# A minibinder for a Cephalotus follicularis Bet_v_1 domain-containing protein

The target was a Bet_v_1 domain-containing protein from Cephalotus follicularis.

Target sequence: MAQSSLSGKLQGEIETKAPAGKLHDAICKAYLIAKVCPEKIKSVDLQKGHWGTVGSIITWNYLIEGKPEISKTVTEAIDYDNKTLTFKSIEGDILKYYKSFKHNMQAIPNGEGSLVRWTLEYEKLNDDIPDPNSMLDLVTSSCKDVGAYLTRA

Starting binder sequence: SSPFDVLPTEQVDELATENEKLDQKFYDIDIASKPGSPEAESAEANIARLDDTIAELLAVLERKAQ

Predicted structure:
Amino acid sequence: MAQSSLSGKLQGEIETKAPAGKLHDAICKAYLIAKVCPEKIKSVDLQKGHWGTVGSIITWNYLIEGKPEISKTVTEAIDYDNKTLTFKSIEGDILKYYKSFKHNMQAIPNGEGSLVRWTLEYEKLNDDIPDPNSMLDLVTSSCKDVGAYLTRA
Amino acid sequence: SSPFDVLPTEQVDELATENEKLDQKFYDIDIASKPGSPEAESAEANIARLDDTIAELLAVLERKAQ
């Protein structure tokens, strides 16, 4: 039984000139992401609740290695003081490969900008499932695009 | 006291939804135009005013849900 090999974490960081609070707010609201990087995140649709609130349910249409995927998340946690956010996957293509999947984000002040840390926490359905490096690339690159938009002159 | 202390939950939800629409329209305008244009600046100012108001309304809603 390889239960420890099924559970995993991937972490990535990006730097941005966007202030941590501004970046955190933009990612929590989510709809800006599809407007800024439509080639990566095709659409973001609110199914329940309100944007930027815990308990909101969001449908994401995105590309992984050029292939369209659709998944649904619940916003599990937001901490405005520490600038953290958790989206928990509840439905969709990502759960064809993972029994559970969470996207965690923290924006950390760094000078006038911020360091943004993304942590993917997951449990694989089986040992053949690769670590989700393509998803980490998607969220970090999309976050970098949002940060660049927020600071454009 | 704040006029929003007496608003029903449905009115608070409607204002939050309207603020979200205005916020999205601001980004549509800003992405399509140069930052600092008169249209984008006017929309940004209106949204900032509404964002403050909606934050107060959401705080009231959270207290009522306890």
């Amino acid at each position: 039984m390889a239960q420890s090999s099924l559970s995993g974490k991937l972490q990535g960081e990006i730097e941005t000139k966007a202030p941590a609070g501004k970046l955190h707010d933009a990612i929590c609201k989510a709809y800006l992401i599809a407007k800024v990087c439509p080639e990566k995140i095709k659409s973001v649709d609110l199914q329940k609740g309100h944007w930027g609130t815990v308990g909101s349910i969001i449908t994401w249409n995105y590309l992984i290695e050029g292939k369209p995927e659709i998944s649904k998340t619940v916003t599990e946690a937001i901490d405005y003081d520490n600038k953290t956010l958790t989206f928990k996957s509840i439905e969709g293509d990502i759960l064809k490969y993972y029994k559970s999947f969470k996207h965690n984000m923290q924006a950390i002040p760094n000078g006038e900008g911020s360091l943004v840390r993304w942590t993917l926490e997951y449990e694989k359905l089986n040992d053949d499932i690769p670590d989700p490096n393509s998803m980490l690339d998607l969220v970090t690159s999309s976050c970098k695009d949002v940060g660049a938009y927020l600071t454009r002159a | 006291s704040s006029p929003f202390d007496v608003l029903p939950t449905e009115q608070v939800d409607e204002l939050a939804t309207e603020n979200e629409k205005l916020d999205q329209k601001f980004y549509d305008i800003d992405i399509a135009s140069k930052p600092g244009s008169p249209e984008a600046e006017s929309a940004e100012a209106n949204i900032a005013r509404l964002d403050d108001t909606i934050a107060e309304l959401l705080a009231v809603l959270e207290r009522k849900a306890q």

Every structure and binding effect here was computed rather than measured, and may be mistaken.

## The first helix and the loop beyond it

Let's begin on the binder's first helix with p.Gln24Met. The glutamine lay against the target's Tyr31 and Lys35. This mutation ranked worse than the starting design, our running best. The variant could not be placed reliably on the target, so we had no new contacts to inspect. Methionine has similar reach but lacks the amide, which may have suited a spot beside a charged lysine.

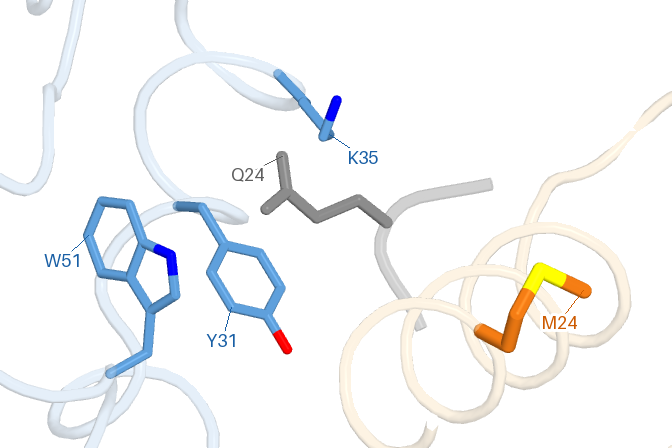
Here p.Gln24Met is overlaid on the earlier pose near target Tyr31, Lys35 and Trp51, with the old side chain gray, the new one orange and target residues blue. In every panel, a dashed line is a polar contact in that particular model; a bond that most other predictions lack is treated as absent in the text.

Step two moved one turn along the helix, to p.Tyr27Asn. The binder's tyrosine rested on a largely hydrophobic patch formed by the target's Tyr31, Leu32 and Tyr149. The result ranked worse, and its position on the target was uncertain. A short, polar asparagine probably could not cover the surface that the ring had covered.

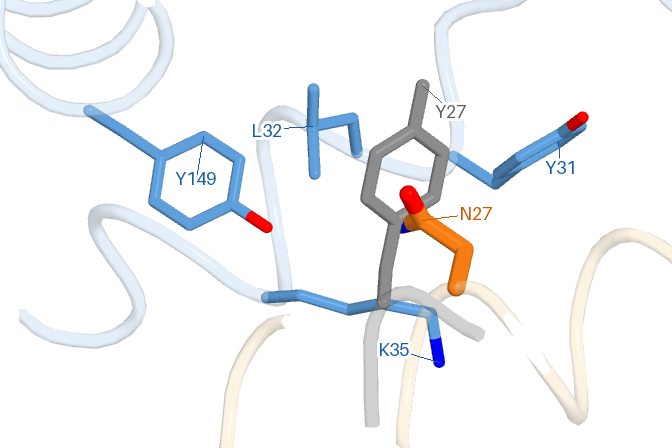
The p.Tyr27Asn variant is set on the earlier pose beside target Tyr31, Leu32, Lys35 and Tyr149.

What about a hydrophobic side chain there? With p.Tyr27Met, a flexible chain replaced the ring on that same patch. It also ranked worse, with no dependable binding arrangement. Hydrophobicity alone did not seem to suffice, so the ring's flat shape or its hydroxyl may have mattered.

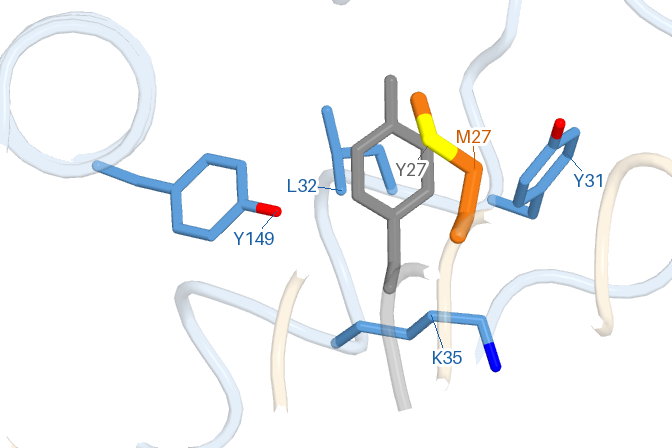
This view shows p.Tyr27Met with target Tyr31, Leu32, Lys35 and Tyr149.

Next door, p.Asp28Tyr replaced a binder aspartate that formed a salt bridge with the target's Lys35. The design ranked worse, and the prediction did not settle on a complex. A neutral tyrosine cannot make that charge pair, which was the likely cost.

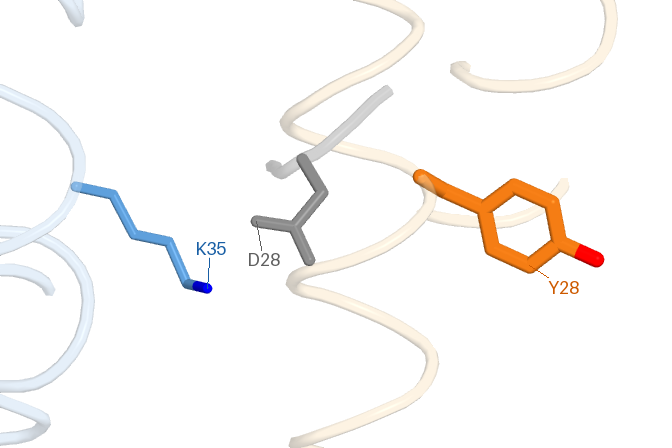
Target Lys35 is drawn with p.Asp28Tyr, superimposed on the earlier pose.

Step five was p.Tyr27Lys, which again removed the binder's ring from the target's Tyr31, Leu32 and Tyr149. Lysine ranked worse and gave no trustworthy placement. Besides losing the ring, it may have brought an unwelcome positive charge near the target's Lys35.

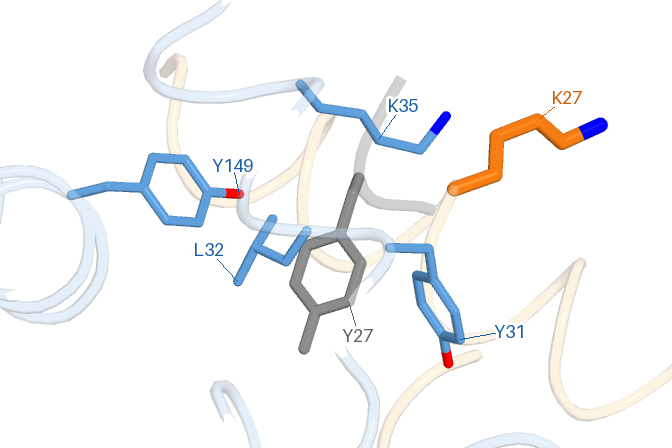
The earlier pose frames p.Tyr27Lys and target Tyr31, Leu32, Lys35 and Tyr149.

Now to the loop after the helix, and p.Pro35Ile. The binder's proline nestled against Arg152 and Ala153, the target's last residues. This step ranked worse, leaving the docking in doubt. Proline restricts its own backbone, so it may have held the loop in a shape that isoleucine could not maintain.

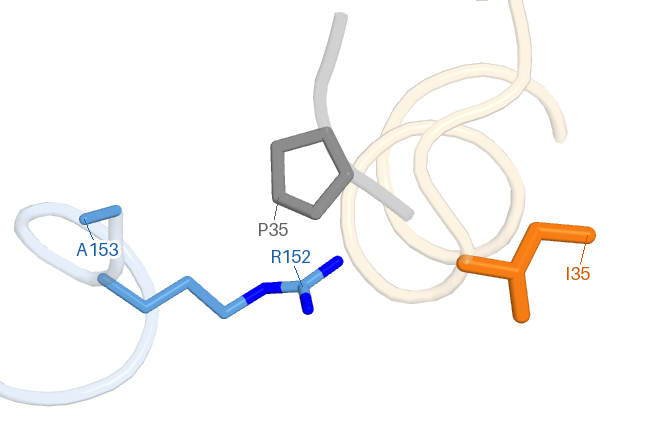
Here p.Pro35Ile is laid onto the earlier pose by target Arg152 and Ala153.

In the same loop, p.Ser33Asp changed a binder serine that only grazed the target's Arg152. The variant ranked worse. You might have expected aspartate to pair with the arginine, but no reliable complex emerged. The serine's faint contact did not explain this, though the added charge may have disturbed the loop.

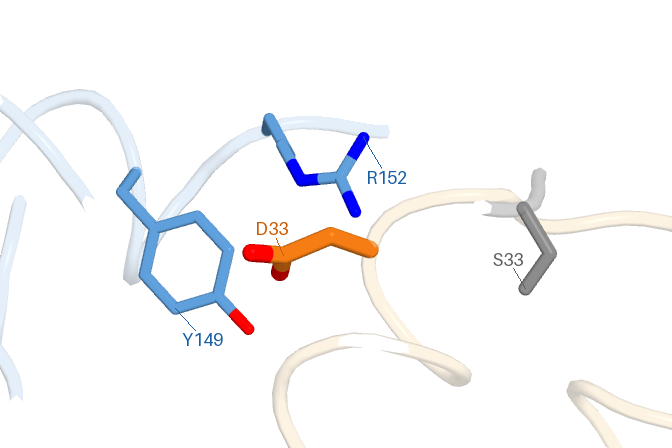
Target Tyr149 and Arg152 accompany p.Ser33Asp, overlaid on the earlier pose.

Step eight, p.Pro35Tyr, put an aromatic side chain where the binder's proline met the target's Arg152 and Ala153. It too ranked worse, with an uncertain binding mode. Since isoleucine and tyrosine had fared alike, the simplest inference was that proline's compact, rigid ring mattered.

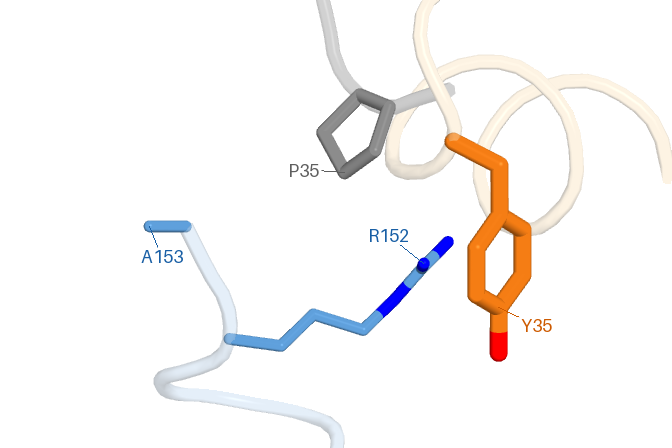
The p.Pro35Tyr variant sits on the earlier pose next to target Arg152 and Ala153.

Back on the helix, p.Gln24Trp replaced the binder glutamine that leaned on the target's Tyr31 and Lys35. Tryptophan ranked worse and could not be docked with confidence. Like methionine, it gave up the amide for a mostly nonpolar group, which suggested that this spot preferred a polar tip.

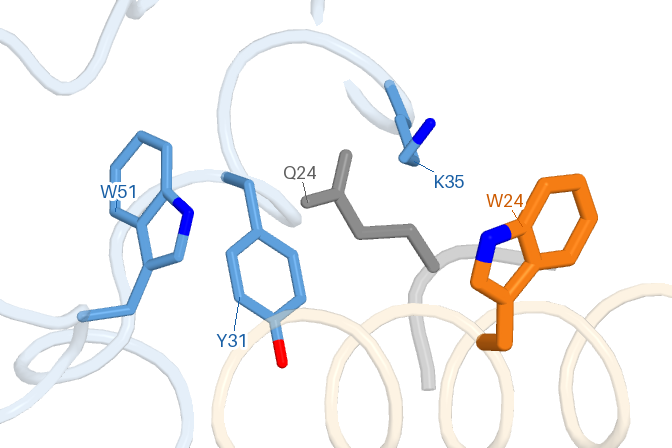
This overlay on the earlier pose shows p.Gln24Trp with target Tyr31, Lys35 and Trp51.

Then came p.Tyr27Glu, an acid in place of the binder's ring over the target's Tyr31, Leu32 and Tyr149. Here the design ranked worse, and its placement remained unresolved. Both charges had now fared poorly, pointing to the missing tyrosine as the common cause.

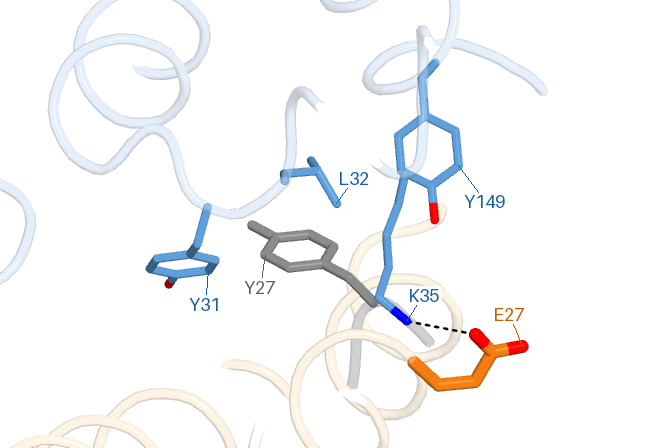
Target Tyr31, Leu32, Lys35 and Tyr149 are drawn around p.Tyr27Glu.

With p.Asp28Trp, the largest side chain replaced the binder aspartate paired with the target's Lys35. That ranked worse, without a credible complex. As with tyrosine, an aromatic ring apparently could not make up for the salt bridge, although its bulk may also have interfered.

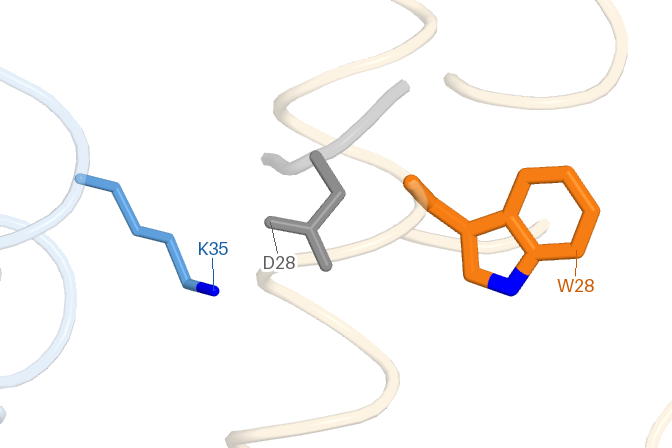
Here p.Asp28Trp appears on the earlier pose with target Lys35.

## Facing the target's C-terminal end

Step twelve was p.Asp30Trp. The binder's aspartate hydrogen-bonded to the target's Tyr149, and made both a salt bridge and a backbone hydrogen bond with its Arg152. This mutation ranked far better and became the running best.

The tryptophan lay against the target's Tyr149 and Leu150. The backbone bond to Arg152 survived, while the salt bridge and the aspartate's bond to Tyr149 were gone. Nearby, the binder's Ile31 gained a backbone hydrogen bond to the target's Tyr149. The binder's Tyr27 stopped touching that residue, and its Asp23 no longer pressed against the target's Tyr31. A plausible reading was that a neutral side chain suited this hydrophobic spot and let the helix settle a little differently.

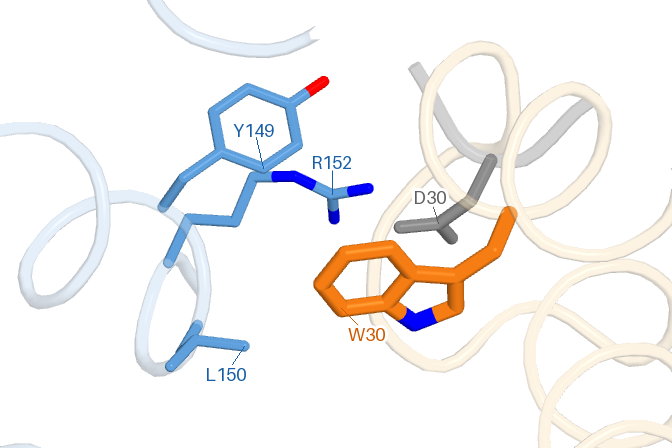
This close-up shows p.Asp30Trp with target Tyr149, Leu150 and Arg152.

On that new background came p.Ile31Glu. The binder's isoleucine contacted the target's Lys35 and Tyr149, and made the backbone bond we just saw. The variant ranked far worse. Glutamate merely brushed the target's Lys35 and lost hold of Tyr149, while the binder's Trp30 traded the target's Leu150 for Arg152. The isoleucine had probably supplied a nonpolar seat for this end of the helix, and a nearby lysine was not enough to make an acid fit.

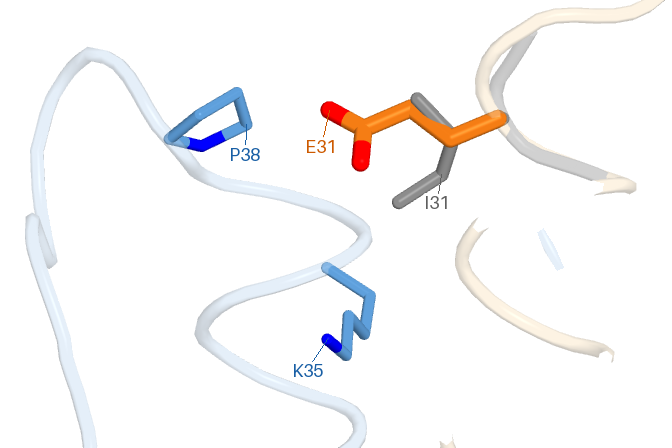
Target Lys35 and Pro38 are shown with p.Ile31Glu, the old binder laid onto the new pose.

## The middle of the interface

Step fourteen, p.Asp23Val, went to the design carrying Trp30. The binder's aspartate formed a salt bridge with the target's Lys29 and a hydrogen bond with its Tyr31. Valine ranked better, so the running best now carried both mutations.

Yet the valine hardly reached the target's Tyr31, and the binder's Asp51 came close to the like-charged Asp25 of the target. Those contacts did not explain the gain. Perhaps removing a charge from an acid-rich binder helped, or spared the cost of stripping water from the aspartate.

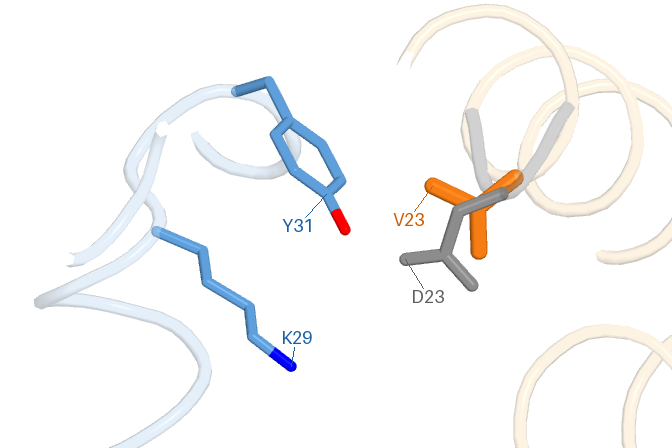
Target Lys29 and Tyr31 are drawn beside p.Asp23Val.

## Along the target's Tyr149 and Tyr31

Next, p.Trp30Gln replaced the binder tryptophan that covered the target's Tyr149 and Leu150 and made a backbone bond to Arg152. The design ranked about the same, and we stayed with tryptophan.

Glutamine hydrogen-bonded to the target's Tyr149 and lay along Arg152. Elsewhere, the binder's Ser33 lost a backbone bond to that arginine, and its Leu58 lost touch with the target's Thr53. So the large ring was not essential, at least with Val23 present in the binder. Both glutamine and tryptophan are neutral and longer than aspartate, and the earlier gain may have come from either property.

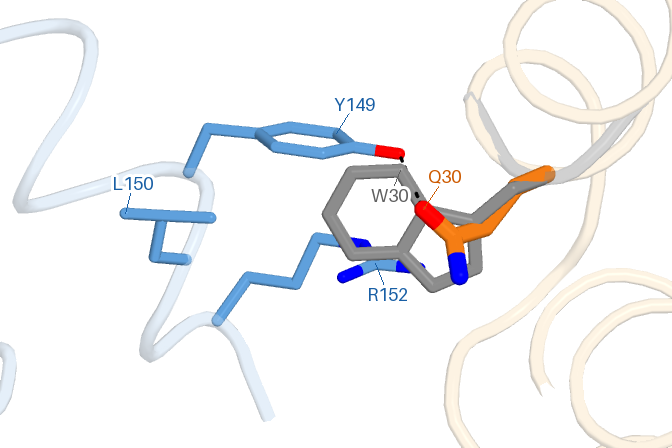
Here p.Trp30Gln is seen with target Tyr149, Leu150 and Arg152.

Step sixteen repeated p.Tyr27Lys, now on the binder with Val23 and Trp30, where the tyrosine touched the target's Tyr31 and Leu32. This time it ranked far worse, and the complex could not be modelled reliably. Even without its contact to the target's Tyr149, the ring seemed to be an anchor.

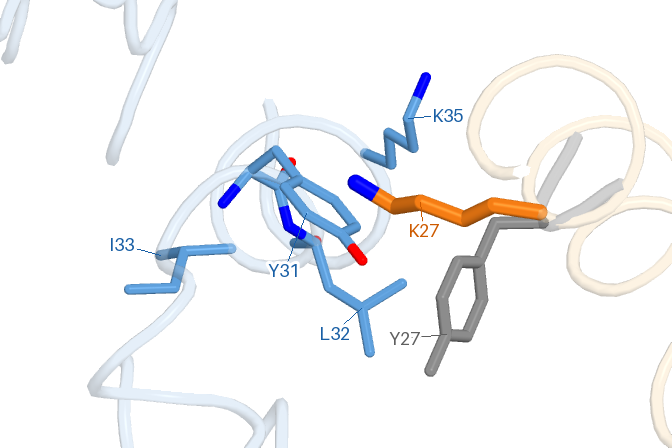
The earlier pose carries p.Tyr27Lys beside target Tyr31, Leu32, Ile33 and Lys35.

## The second helix and the loop

On the binder's second helix, p.Leu58Ile changed a leucine that rested against His50 and Thr53 in a target loop. The ranking was essentially unchanged, and leucine stayed. Isoleucine touched the same target residues, so the site appeared to accept either branching pattern.

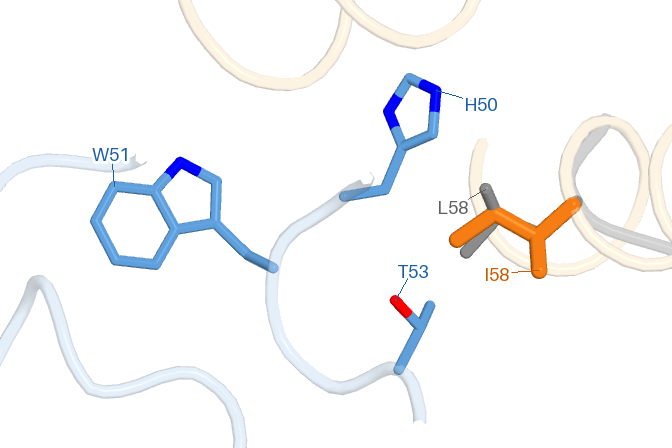
This view shows p.Leu58Ile with target His50, Trp51 and Thr53.

In the binder's loop, p.Ser33Thr replaced a serine that now made a backbone hydrogen bond to the target's Arg152. It ranked level with the running best and was not carried forward. Threonine lost the bond and only skimmed the arginine, suggesting that this bond contributed little.

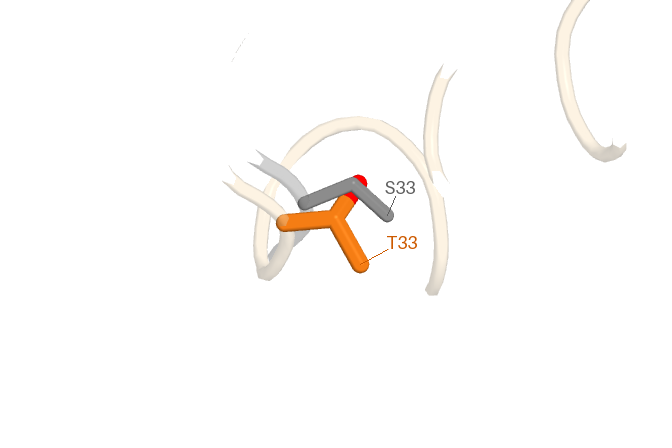
The p.Ser33Thr mutation is shown with no target residue near enough to draw.

## The whole interface

The best design overall carried p.Asp23Val and p.Asp30Trp. It ranked far better than the start, and its interface was predicted with confidence.

Final binder sequence: SSPFDVLPTEQVDELATENEKLVQKFYDIWIASKPGSPEAESAEANIARLDDTIAELLAVLERKAQ

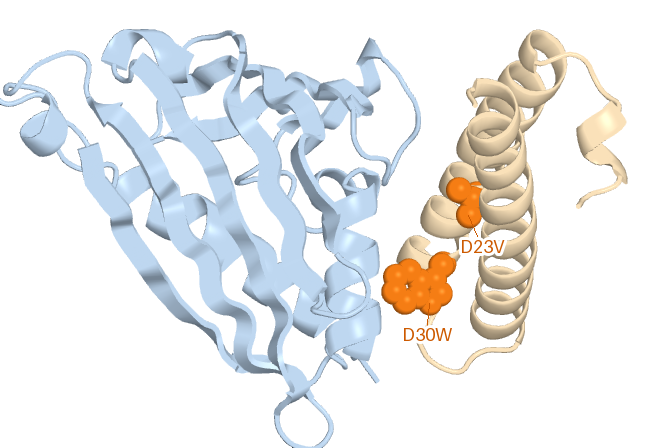
The final complex has the target in pale blue, the binder in pale orange and the changed side chains as orange spheres.

So what did this target want? The predictions favored a helix with tyrosine at binder position 27, against the target's Tyr31 and Leu32, and a hydrophobic isoleucine at 31, against its Lys35 and Tyr149. Around that lysine, they favored the binder's polar Gln24 and the salt bridge from its Asp28. At the target's C-terminal end, they preferred a longer, neutral residue at binder position 30, either tryptophan or glutamine, and proline at 35.

Valine was preferred to aspartate at binder position 23, for unclear reasons. Leucine or isoleucine served at 58, and serine or threonine at 33. The binder's Asp13 and Glu20 hydrogen-bonded to the target's His50, Glu20 also engaged its Trp51, and the binder's Asp51 paired with the target's Lys29, but those positions were never varied.

For predicted binding, the things to avoid in the binder were losing the ring at 27 or the proline at 35, large nonpolar or aromatic replacements at 24 and 28, and acids at 30, 31 or 33, even with a positively charged target residue close by.